# Editing a helical minibinder against the phosphatase NudJ

This site on the Chromobacteriaceae phosphatase NudJ posed a mixed chemical problem. Leucine, valine and proline side chains lay among charged residues and exposed loop backbone, so a binder had to cover greasy surface while accommodating groups that normally bond to water. The starting binder was a helical protein of 91 residues. All structures and outcomes described here were computed predictions, unverified by experiment.

Target sequence: MIVNNKEHQWKPNATVAAIIERDGRFLMIEEETPSGLRLNQPAGHLERGETLLQAVAREALEESGWLFTPRGLTGIYLADTQDGDITYMRFAFHGDAVPPASPPRLDEGIVAVHWLAYEDIAAQTARLRSPVVLQCLADYRNGIAYPLQLIRDLR

Starting binder: QPTAQSVLRDLLEYMQRRLAEAGIDDARVNELLDRAFAILDANPDMVFDYEDPDVSPENRRLALEFIAAAFEAHNIFMDLMREDKRRRRQQ

Modelled complex:
């Protein structure tokens, strides 16, 4: 008998992240994960029917309560989970943000929202959700920005 | 280029779409969304950075009214979506 282990077509998990800076501090969420509380940008999966820009505005609202308008793409980052089973493709955006008018209802699993200096984030690498969390901030601080016209939604 | 107006309209429309897909017809969230849309429609040049010293008192008032309606709608929306997810998981 021939055992045939054909793989399904591999796909990365497409995610978006919002880089929000005010006065040298970055808006960070603290979220529950199986390995404990972790720091991240407001971030999550691209959903069916959304553009990347719609997804990042939605995730920023759901996870931080801030109204985010993307202005540029900081970068596209590939990172594997520790098991190597999942590859995340993160589209990190920077932009403008407006604070909530009242205490927001946050997405399930979001414990807190913080404003942290880059150096404080960099000192907590073990608490970051992934290495991409710090890398995209470093790239943003180095002035890396791509125009949003790079992203074309033809659906 | 996205404007704050277009991004905010997309967020309101997203909430409407998700509620419709879930078959949820909630009068409170619908009224708040209608109110938020009405403010956007009537004020295409409104600036949402109400702390900007160049915004008029009327612009600041309207921006705050929009933000209050939109955030209350969002909070109700999040509760409804969380409840719907729980209900579907139990079925």
């Amino acid at each position: 008998m021939i055992v045939n282990n054909k793989e399904h077509q591999w796909k990365p998990n497409a995610t978006v992240a919002a880089i929000i800076e005010r006065d040298g501090r970055f808006l960070m969420i603290e979220e529950e994960t199986p390995s404990g509380l972790r720091l991240n940008q407001p971030a999550g999966h691209l959903e069916r029917g959304e553009t990347l820009l719609q997804a990042v505005a939605r995730e920023a609202l759901e996870e931080s309560g801030w109204l985010f308008t993307p202005r540029g793409l900081t970068g596209i980052y590939l990172a594997d989970t520790q098991d190597g089973d999942i590859t995340y493709m993160r589209f990190a955006f920077h932009g403008d943000a407006v604070p909530p008018a009242s205490p927001p209802r946050l997405d399930e699993g979001i414990v807190a929202v913080h404003w942290l200096a880059y150096e404080d984030i960099a000192a907590q690498t073990a608490r970051l959700r992934s290495p991409v969390v710090l890398q995209c901030l470093a790239d943003y601080r180095n002035g890396i920005a791509y125009p949003l016209q790079l992203i074309r939604d033809l659906r | 280029q996205p404007t704050a107006q277009s991004v905010l309209r997309d967020l309101l429309e997203y909430m409407q779409r998700r509620l419709a897909e879930a078959g949820i017809d909630d009068a409170r969230v619908n009224e708040l969304l209608d109110r938020a849309f009405a403010i956007l429609d009537a004020n295409p040049d409104m600036v949402f950075d109400y702390e900007d010293p160049d915004v008029s008192p009327e612009n600041r008032r309207l921006a705050l009214e929009f933000i209050a309606a939109a955030f209350e709608a969002h909070n109700i929306f999040m509760d409804l979506m969380r409840e719907d997810k729980r209900r579907r998981r139990q079925q």

Each design made one edit to the working design, meaning the best binder up to that point.

## Q1T

Predicted binding after Q1T was essentially unchanged. At the binder's N-terminus, glutamine had only grazed target Q149, whereas threonine hydrogen-bonded to it. A bond at a chain end may gain little over bonding to water. The edit was not kept.

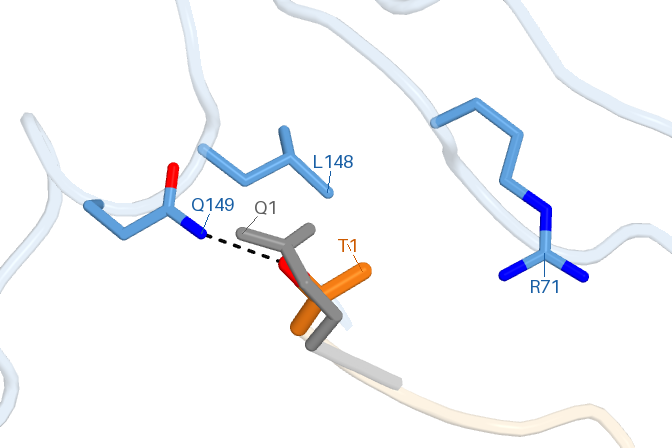
Q1T is shown near target R71, L148 and Q149, with the old side chain gray, the new one orange and target residues blue. Each close-up shows one of several predicted models, with close polar atoms joined by dashes; the discussion ignores those that don't recur across predictions.

## N75W

According to the model, N75W likely diminished binding. In binder helix 3, asparagine had rested against target P104 and R105 and hydrogen-bonded to the R105 backbone. Tryptophan may have been unable to reproduce that small polar fit, although the variant could not be placed reliably enough to tell. N75 stayed.

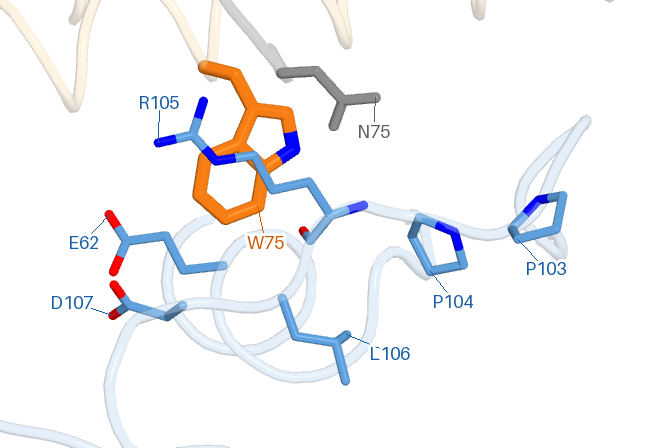
N75W is shown with target E62 and the loop from P103 to D107.

## I67A

Modelled with the target, the I67A variant appeared to be a far stronger binder. Isoleucine in helix 3 had pressed against target V98 and A101, while alanine merely brushed A101. Binder F71 lost target G65, but a binder loop gained contacts: its F48 met target L67 and V98, and its D49 met V98. Isoleucine's branched bulk may have held that loop away. This became the working design.

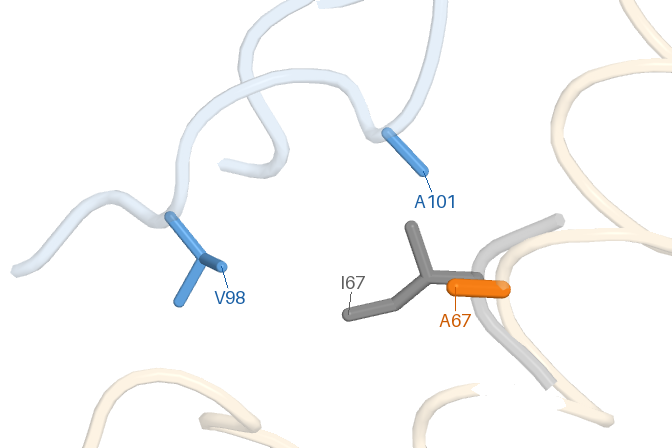
I67A is shown beside target V98 and A101.

## P2R

Given P2R, predicted binding dropped. Proline in the binder's N-terminal loop had nestled against target L53 and L148, with a backbone hydrogen bond to target R71. Arginine found no lasting partner, and binder D49 and Y50 also lost contacts, despite some new packing elsewhere. A compact, rigid ring probably suited those leucines better than a long, charged chain. P2 was retained.

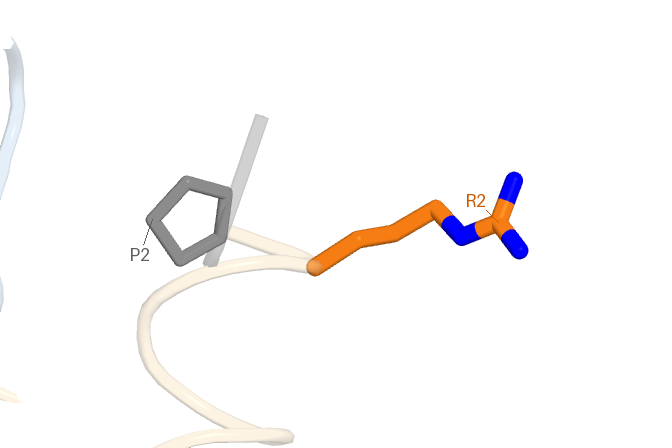
P2R is shown with the old binder laid onto the new pose.

## F48L

The prediction for F48L placed it above the working design. Phenylalanine in the binder loop had lain against target L67 and V98, whereas leucine only skimmed V98. The smaller side chain may have been easier to accommodate, but the contacts alone did not explain the gain. F48L was carried forward with I67A.

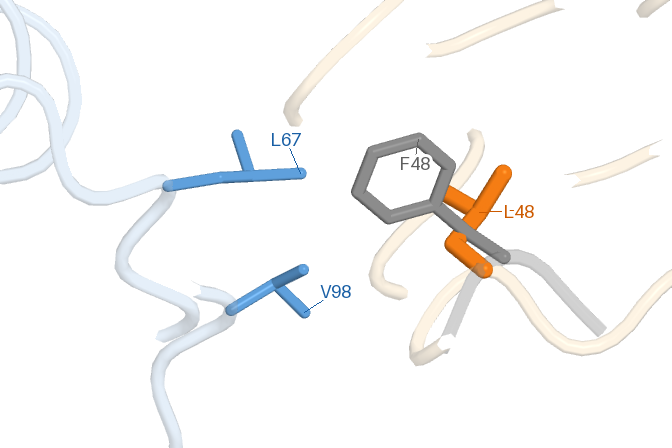
F48L is shown beside target L67 and V98.

## H74L

Computed binding with H74L worsened sharply. Histidine in helix 3 had contacted target L61 and E62; leucine kept both and added R58. In helix 1, however, binder L11 lost target L61, and binder Y14 exchanged target R58 and E47 for E50. Histidine's polar ring may have suited this charged neighborhood better, with leucine disturbing how helix 1 sat. H74 stayed.

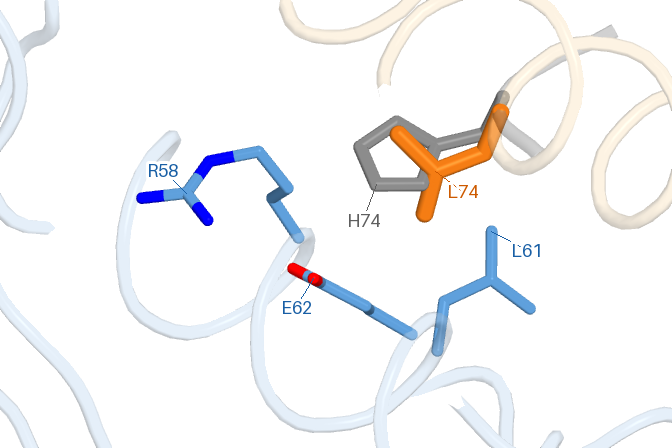
H74L is shown with target R58, L61 and E62, the old binder laid onto the new pose.

## K85R

After K85R, predicted binding was about the same. Lysine, late in helix 3, had made glancing contact with target E108, and arginine formed a salt bridge with it. Surface charge pairs often barely repay the cost of shedding water, which may have applied here. K85 remained.

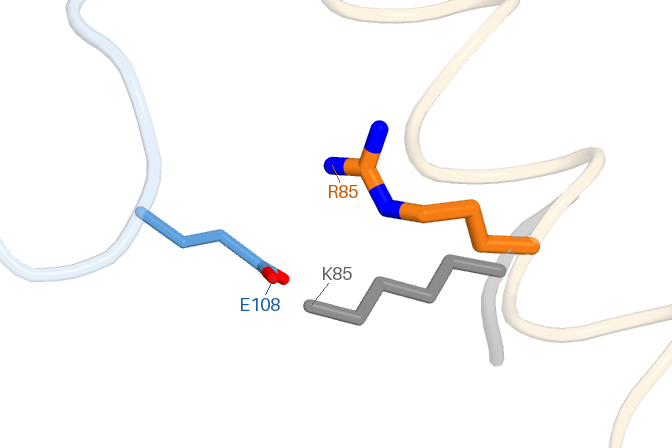
K85R is shown beside target E108.

## N75L

The model indicated that N75L likely weakened binding greatly. Asparagine had hydrogen-bonded to the backbone of target P103 and R105. Leucine still touched R105 and bonded to it through its own backbone, but lost P103 and P104, while binder L11 lost target A57 and L61. Together with N75W, this suggested that the target loop needed the side-chain amide as a partner. The edit was dropped.

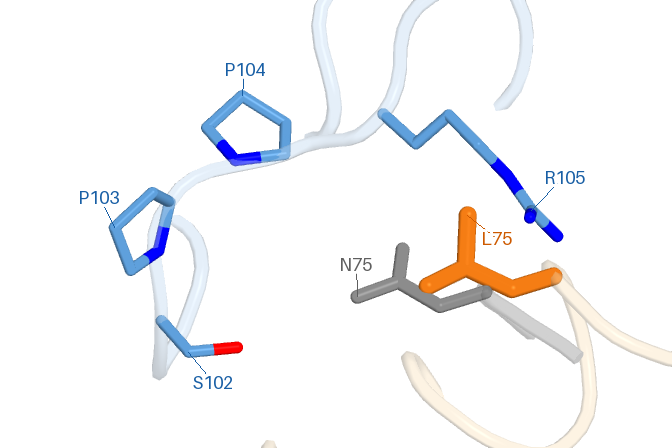
N75L is shown with target S102, P103, P104 and R105.

## M78E

In the modelled complex, M78E seemed a much weaker binder. Methionine in helix 3 had lain across target E62, R105 and D107. Glutamate gave up that packing and brought a negative charge close to E62, and binder D10 and L11 lost contacts too. Repulsion probably unsettled a spot that had accepted a neutral, flexible chain. M78 was retained.

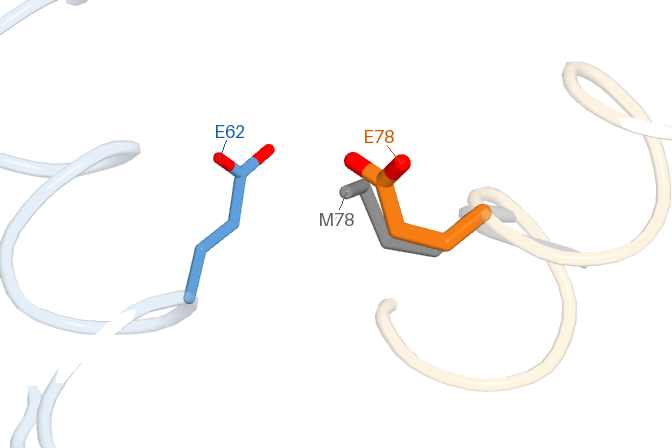
M78E is shown near target E62, with the old binder laid onto the new pose.

## R82S

Given R82S, expected binding stayed level. Arginine in helix 3 had hydrogen-bonded to the backbone of target L106, and serine bonded to target R105 instead. The long positive side chain apparently offered no net advantage. The working design kept R82.

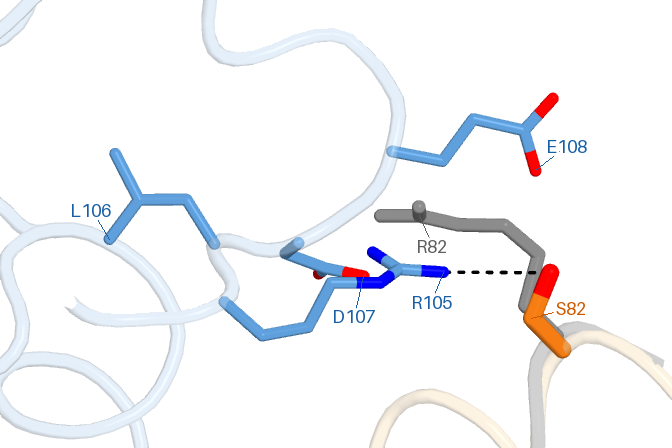
R82S is shown with target R105, L106, D107 and E108.

## A70F

Modelling ranked A70F above the working design. Alanine in helix 3 had made no consistent target contact, whereas phenylalanine reached target L61 and L67. Covering these leucines with an aromatic ring plausibly outweighed the contacts lost by binder Y50, E51 and F71. A70F joined the working design.

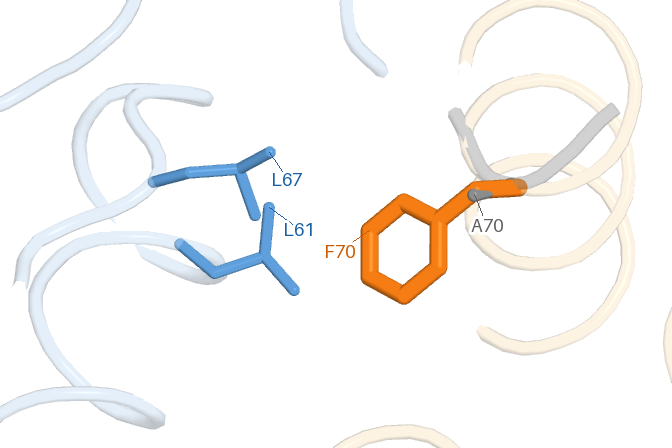
A70F is shown beside target L61 and L67.

## R82V

Predicted binding with R82V held. Valine traded arginine's bond to the target L106 backbone for packing against target E108, while binder Y50 and E51 gained contacts. As with serine, the result suggested a tolerant position. The edit was not kept.

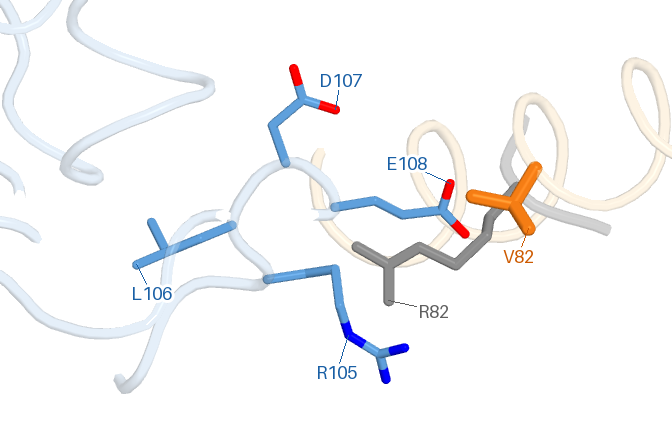
R82V is shown with the target loop from R105 to E108.

## L8A

After L8A, predicted binding improved. Leucine in helix 1 had leaned on target L67, which alanine scarcely reached. Binder D10 and Y14 lost contacts, but binder D49 gained a salt bridge to target R22, and binder Y50 settled against target V98 and P99. As with I67A, trimming a helix side chain may have let the binder loop sit more favorably. L8A was carried forward.

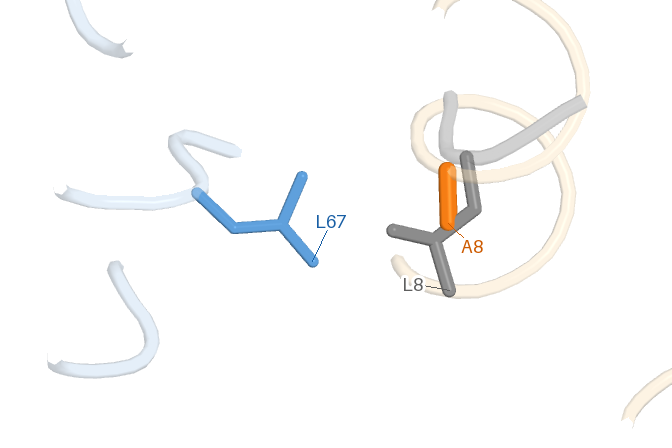
L8A is shown beside target L67.

## G23D

By the model's account, G23D likely had no effect on binding. Neither glycine nor aspartate at this binder loop position engaged the target steadily, so the new charge presumably faced water. G23 stayed.

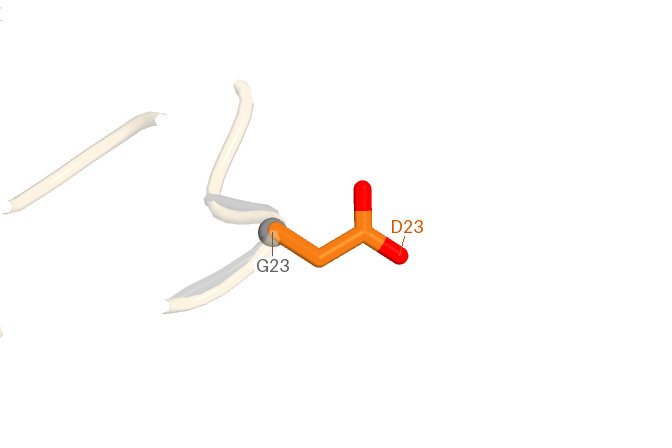
G23D is shown with no target residue close enough to draw.

## L48V

The L48V variant, modelled in complex, seemed no different as a binder. Both side chains made only light contact with target L67 and V98. The salt bridge between binder D49 and target R22 disappeared without evident cost, suggesting that it was dispensable. L48 remained.

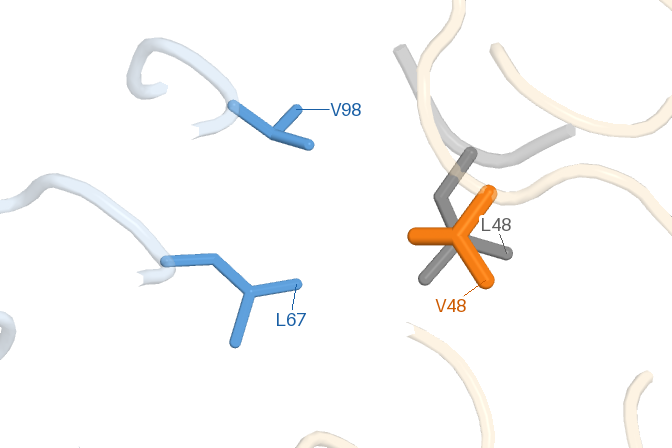
L48V is shown beside target L67 and V98.

## R89L

Given R89L, computed binding stayed level. Arginine at the end of helix 3 had just skimmed target E108, and leucine made no stable contact, so there was probably little to lose. The edit was not kept.

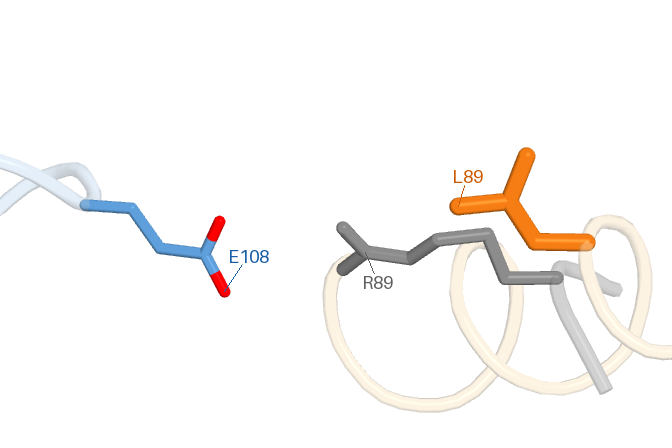
R89L is shown near target E108.

## The design with L8A, F48L, I67A and A70F

The best design of the series combined these four edits and was predicted to bind far better than the start, with a confidently modelled interface.

Final binder: QPTAQSVARDLLEYMQRRLAEAGIDDARVNELLDRAFAILDANPDMVLDYEDPDVSPENRRLALEFAAAFFEAHNIFMDLMREDKRRRRQQ

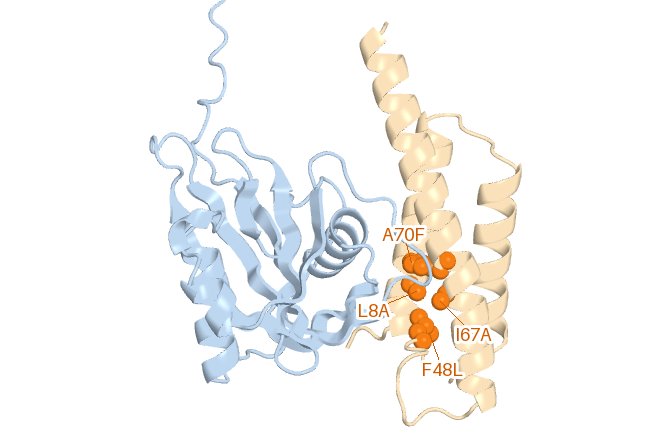
The final complex is shown with the target pale blue, the binder pale orange, and the L8A, F48L, I67A and A70F side chains as orange spheres.

## What this target wants from a binder

The predictions favored a hydrophobic center, with binder F70 and F71 covering target L61 and L67 and binder L11 alongside. Binder F71 and Y50 also met target V98 and P99, while compact binder P2 fitted against target L53 and L148. Around this center, smaller side chains fared better: alanine at binder positions 8 and 67, and leucine or valine at 48.

Toward the target's charged residues and exposed backbone, the predictions favored the binder's polar ring at H74, hydrogen-bonding amide at N75 and neutral, flexible chain at M78. They argued against leucine at 74, leucine or tryptophan at 75, negative charge at 78 and arginine at 2. Binder positions 1, 23, 82, 85 and 89 tolerated the edits tried, and new polar contacts at the margins brought no predicted gain.